User: The target is a symmetrical bis(5'-nucleosyl)-tetraphosphatase from Clostridiaceae, or possibly one domain of it.

Target sequence: MTDIEFLKSVVKNKLPERRYIHSLGVFETAINLAKIYNVCEKKAGIAAILHDYAKYLSKKEARHYIKKFHIKIDEVIDKQIDLAHGLIAAELVKREFKIVDIDILNSIKYHTIARVNMTDIEKIIYLADYIEPNREFPGVNKIRNVALYNLDKAMIMALDNSIKYVIEKGLLLHTNSILARNSLILSSDKS

Starting minibinder, 64 residues: GEQERLLRELNAKDDRFFALMAKGVAMFKELGAARRPISPELRAVYRQIDETGAQIIEIFRRLR

Backbone model:
């Protein structure tokens, strides 16, 4: 199993200091949530520290690795290639760190857009990225409080805020974010 | 042409970079388990990683 301290040192050298500090915040938040929801802390920590591994690739670099790794992307991601950094990071960490654990890889892969039927670790990484201590936006503390006792409700709140933001900015909204949000509402409502 | 040749070189450097990273991870894990400091051999791997990464960046600068 890859040593988490080694991974932190690699990420520290790869990211600007501000983004490394963010990754440490995500790591701390993910560990705390993993404890609360009885999810493997080691897996959550590894996924958290690596989630932005491909964040700072240029558009040219991102398109190269999408082609090299045969990553399937749809028209939304093709038009907003920044949405692909989770997909690319999953492939890079597999090759660079020999990480083959599907829970870790999928948590990295889907941390940007989400998906239907997210596992608890996938939810934890998405949510930790959104609410880690360095994030500042109206309503973040309410989501942080809900996260302590209801993972799915906190996920719905985070997805709602993300969707509203994308619409406000006039950006492309990926349908998987909508499907993920609706799936969580349907599953939490026994109807 | 030159662009196709650059792409072939880039793919080769990518594969070398991935192998060097995986080697460094394995060596670091082994040293940690033995409670030993970073060896001269591991430092050499780190330097090769840096050199290969710089070559990759240079190739991207020349690609269209």

What is the site like?

Reply: It is mostly helical, mixing aromatic target residues such as Phe6, Tyr65, Phe69 and Phe97 with charged ones such as Asp3, Lys68 and Glu96. The binder meets it mainly with its first helix, joined by Phe60 from its second. All structures and binding outcomes here are computed predictions, not measurements.

User: What does the binder substitution F18V do?

Reply: It is predicted to be very harmful. On the first helix, Phe18 nestles among the target's Lys68, Phe69, Leu92, Arg95 and Glu96. With valine, no reliable bound arrangement emerges, probably because it is too short to fill that space. The start remains the running best.

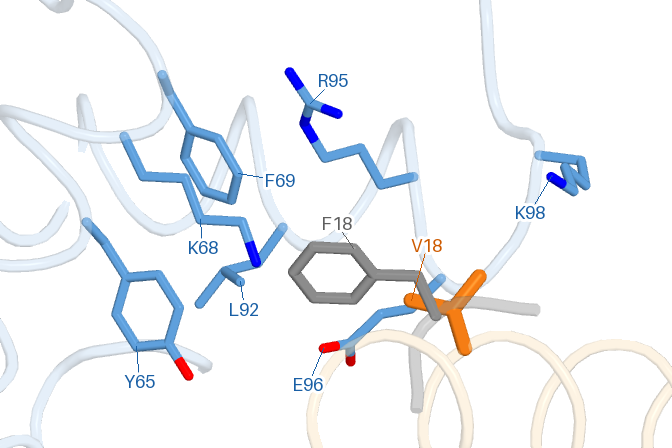
F18V amid target residues including Phe69, Leu92 and Glu96, with the old side chain gray, the new one orange and the target's residues blue. Throughout, dashed lines are the polar contacts of just the one model drawn; the description keeps to bonds found in a majority of the models.

User: And F28Y?

Reply: This mutant ranks higher and becomes the running best. The first-helix ring still rests on the target's Phe6 and, with its added hydroxyl, also reaches target Asp3, while binder Phe60 stops packing against target Lys60. These shifts alone do not establish why it helps.

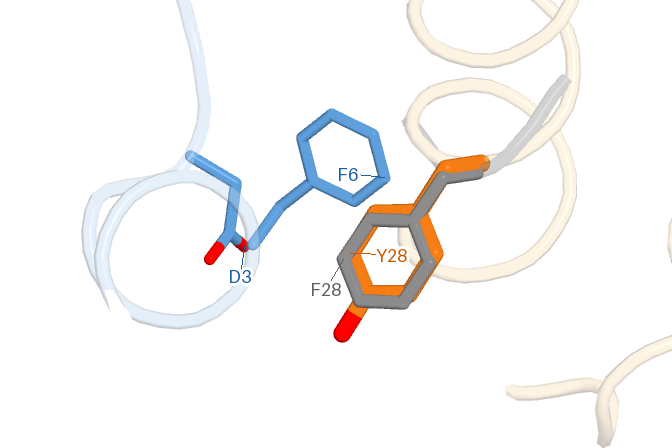
F28Y beside the target's Asp3 and Phe6.

User: What about I57K?

Reply: Predicted affinity is higher, so Lys57 joins Tyr28 in the running best. Neither isoleucine nor lysine at this second-helix position makes a lasting contact with the target, so the contacts do not explain the gain.

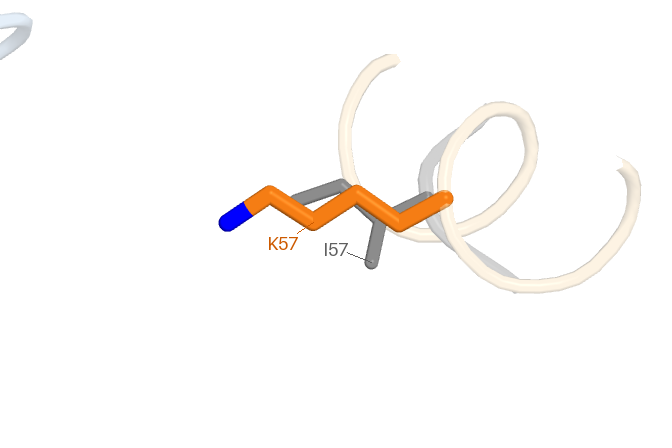
I57K, with no target residue near enough to draw.

User: How does L10V fare?

Reply: It ranks lower, and leucine stays. Leu10, early in the first helix, lies against the target's His64, which valine only grazes. Binder Phe60 also loses its packing on target Tyr65. Leucine's length seems to support this end of the interface.

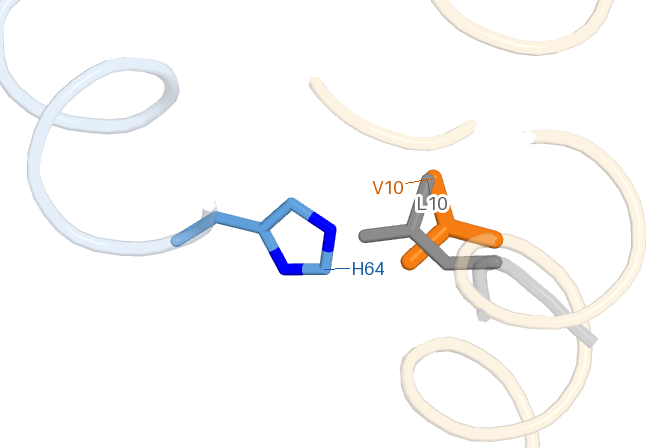
L10V next to the target's His64.

User: What happens with I56M?

Reply: Predicted binding is much weaker, and the substitution is dropped. Ile56, on the second helix, only brushes the target's Tyr65, yet the mutant cannot be placed with confidence. So light a contact explains little; branched isoleucine may brace the binder in a way flexible methionine cannot.

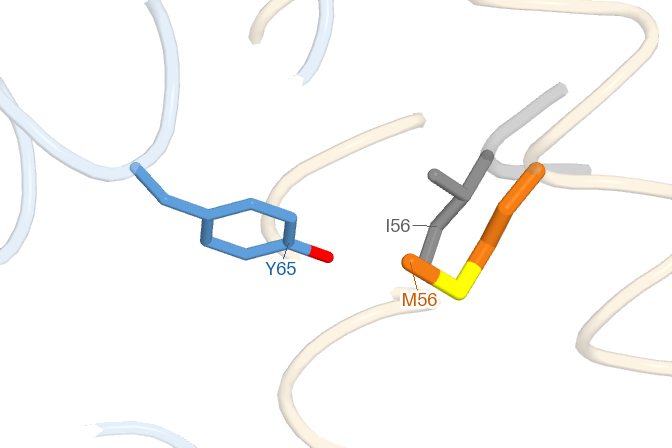
I56M near the target's Tyr65.

User: And F60Y?

Reply: It ranks far worse, so phenylalanine stays. Near the end of the second helix, Phe60 fits against the target's Glu61, His64 and Tyr65 and makes a backbone hydrogen bond to target Lys60. The tyrosine mutant has no dependable placement, suggesting that this spot cannot accommodate an extra hydroxyl.

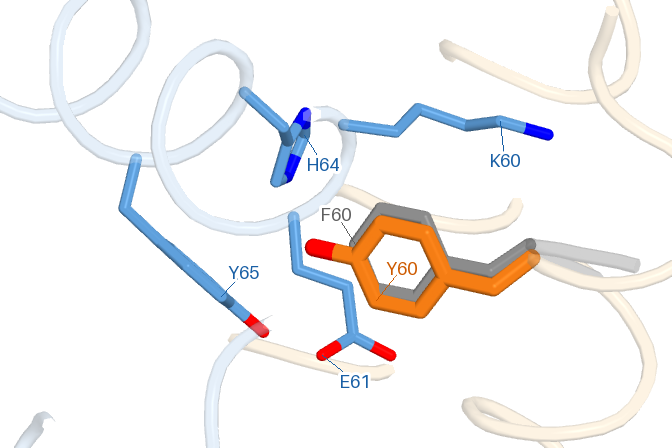
F60Y laid onto the earlier design's pose, with the target's Lys60, Glu61, His64 and Tyr65.

User: How about L10A?

Reply: Predicted affinity is far lower, and Leu10 is retained. Alanine hardly reaches the target's His64, and binder Phe60 again loses its packing on target Tyr65. From leucine to valine to alanine, the penalty grows as the side chain shrinks, which points to a need for nonpolar bulk.

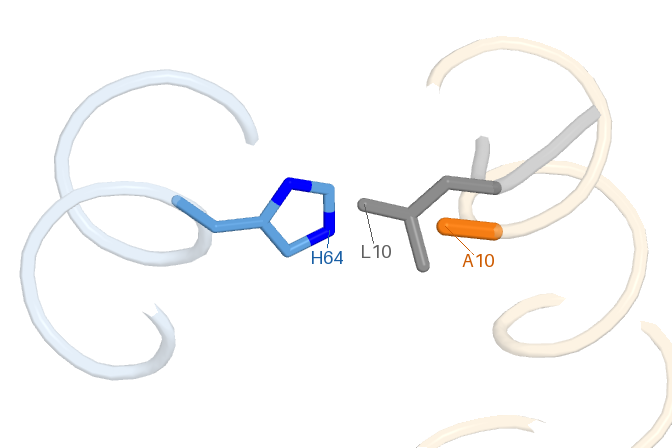
L10A next to the target's His64.

User: What does Y28V do?

Reply: It is predicted to be harmless but no improvement, so Tyr28 stays. Valine keeps the contact with target Phe6 and gives up target Asp3, while binder Phe60 regains its packing on target Lys60. Apparently neither a ring here nor its Asp3 contact is essential.

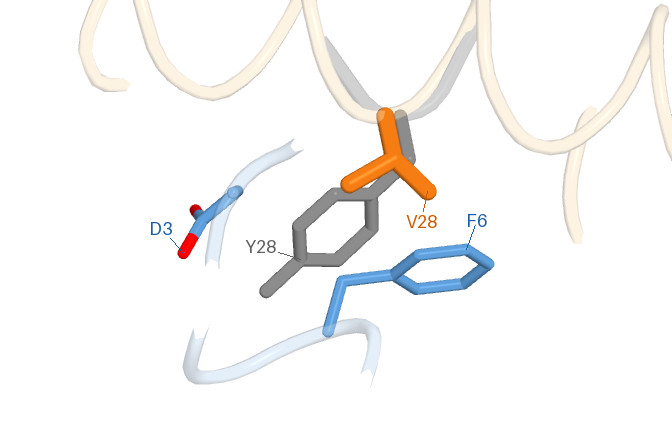
Y28V beside the target's Asp3 and Phe6.

User: And K29Q?

Reply: The mutant ranks about level with the running best, which stands. Lysine and glutamine both just skim the target's Met1 from late in the first helix, so the positive charge probably contributes little.

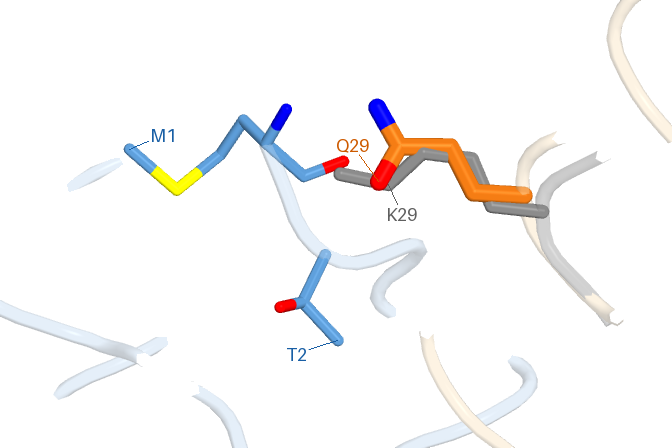
K29Q near the target's Met1 and Thr2.

User: What is the effect of F60R?

Reply: Predicted binding is far weaker, and Phe60 remains. The ring lies against the target's Glu61, His64 and Tyr65, whereas the arginine mutant finds no convincing position. Even with that glutamate nearby, a long, positively charged chain seems a poor replacement for a flat, nonpolar ring.

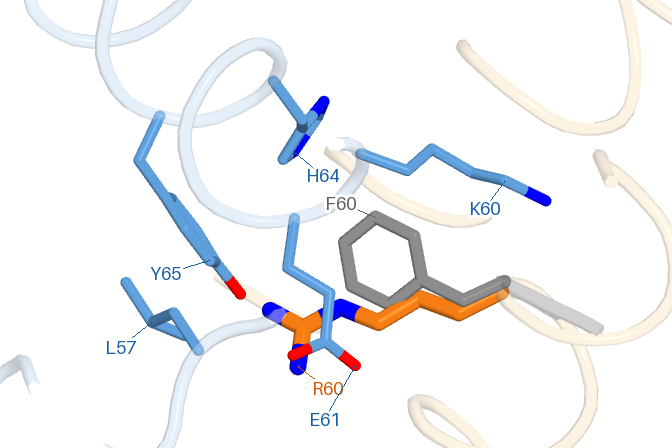
F60R laid onto the earlier design's pose, with the target's Leu57, Lys60, Glu61, His64 and Tyr65.

User: What comes of G32S?

Reply: Predicted binding is essentially unchanged, and glycine stays. Gly32, late in the first helix, has no persistent target contact, and serine only grazes the target's Asp3, presumably too lightly to matter.

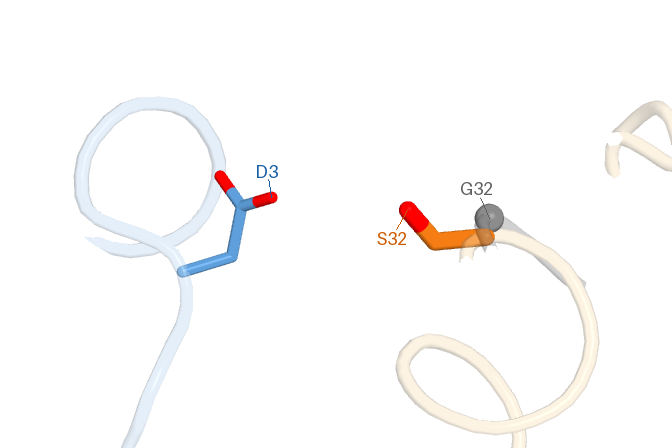
G32S near the target's Asp3.

User: How does V25F fare?

Reply: It is predicted to be helpful and enters the running best. Val25, on the first helix, sits against the target's Phe6 and Phe97; phenylalanine keeps both and extends to target Asp3. Binder Tyr28 also gains packing on target Thr2, and binder Phe60 on target Lys60. The ring plausibly covers this aromatic patch more fully than valine.

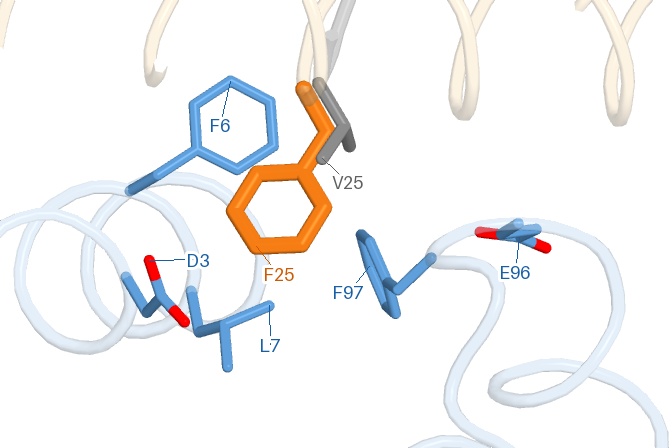
V25F with the target's Asp3, Phe6, Leu7, Glu96 and Phe97.

User: What about F25P?

Reply: It ranks far lower and is discarded. Proline keeps the target's Phe6 but loses its Asp3 and Phe97. Binder Met21 also comes off target Val10, and binder Tyr28 off target Thr2 and Phe6. Lacking a backbone amide hydrogen, proline probably distorts the helix and displaces its neighbours.

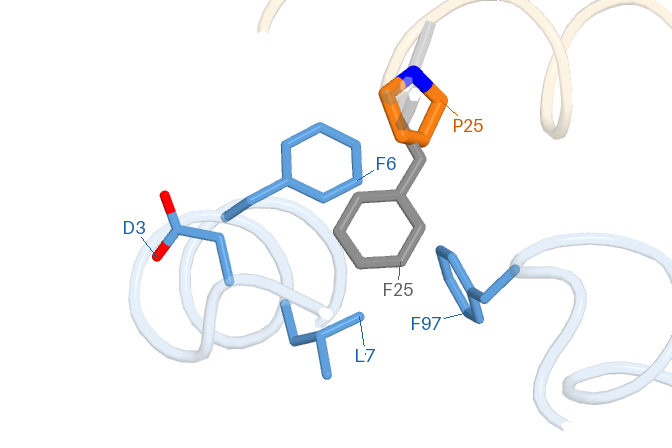
F25P with the target's Asp3, Phe6, Leu7 and Phe97.

User: And F25Y?

Reply: Predicted affinity is about the same, so Phe25 stays. Tyrosine preserves the contacts with the target's Asp3, Phe6 and Phe97 and adds target Leu7. The ring appears to be what counts, with the hydroxyl simply tolerated.

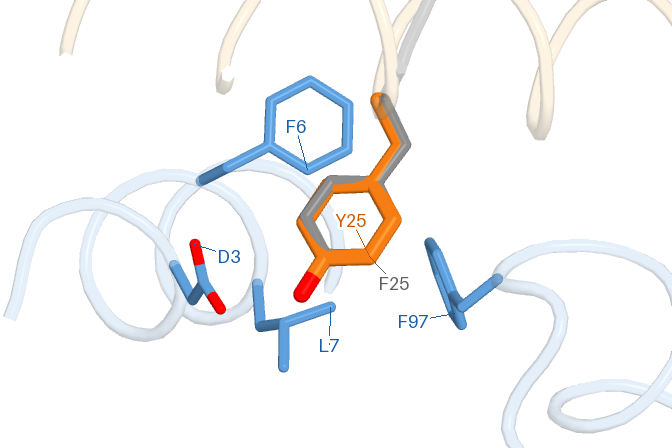
F25Y beside the target's Asp3, Phe6, Leu7 and Phe97.

User: What does F60E do?

Reply: It is predicted to be very harmful, and the running best is unchanged. Binder Phe60 touches the target's Lys60, Glu61, His64 and Tyr65, but with glutamate the complex becomes uncertain. Repulsion from target Glu61 may contribute, though arginine and tyrosine also fare badly, suggesting a broader need for a nonpolar side chain.

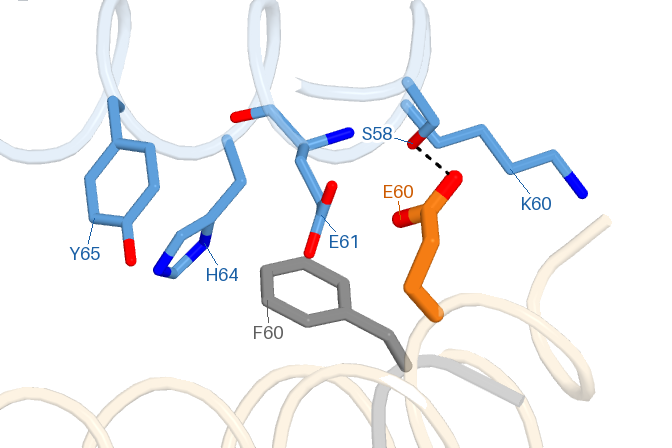
F60E laid onto the earlier design's pose, with the target's Ser58, Lys60, Glu61, His64 and Tyr65.

User: How does K29Q fare now that the binder has Phe25?

Reply: It again ranks about the same, and lysine is kept. Lys29 here only brushes the target's Thr2 and Asp3, while glutamine rests against that aspartate and hydrogen-bonds to it. The new bond brings no evident gain, perhaps because water competes for both partners.

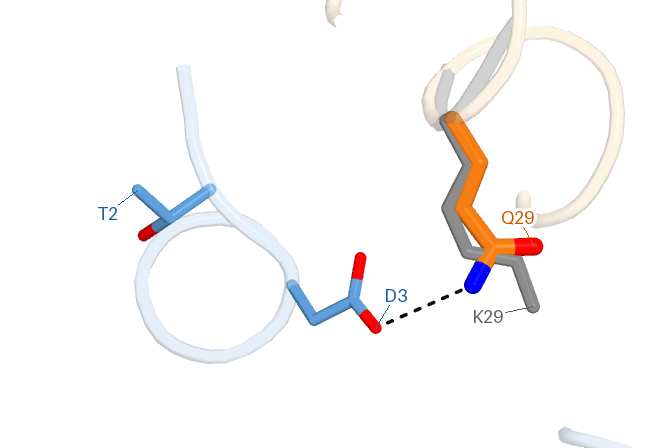
K29Q near the target's Thr2 and Asp3.

User: Which design is best overall?

Reply: The one carrying V25F, F28Y and I57K. It ranks far better than the start, and its interface is predicted with confidence.

Final sequence: GEQERLLRELNAKDDRFFALMAKGFAMYKELGAARRPISPELRAVYRQIDETGAQIKEIFRRLR

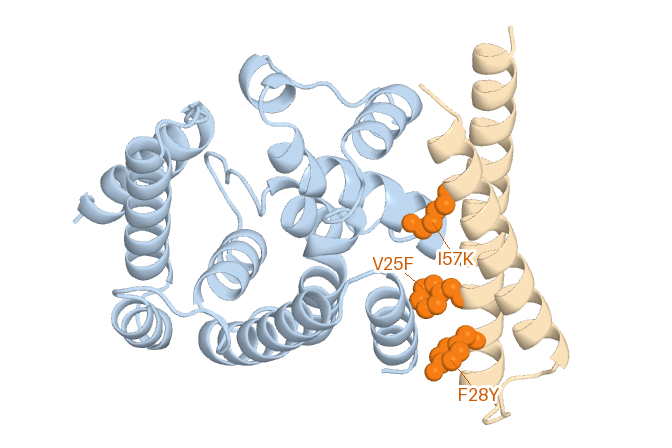
The final complex, with the target pale blue, the binder pale orange and the side chains from V25F, F28Y and I57K as orange spheres.

User: What does this target want from a binder?

Reply: The predictions favor three aromatic anchors on the binder: Phe18 against target Phe69 and Leu92, Phe60 against target His64 and Tyr65, and phenylalanine or tyrosine at position 25 over target Phe6 and Phe97. They also favor leucine's bulk at binder position 10 and, for reasons the contacts leave open, Ile56 and Lys57. Binder position 28 does about as well with valine as with tyrosine, and positions 29 and 32 tolerate the polar substitutions tried.

In the modelled complex, binder Asp14 hydrogen-bonds to target His64 and Tyr65, and binder Asn11 and Asp15 engage target Lys68, though no mutant tests these. The predictions argue against shrinking binder positions 10 or 18, proline at 25, methionine at 56, and a hydroxyl or charge at 60.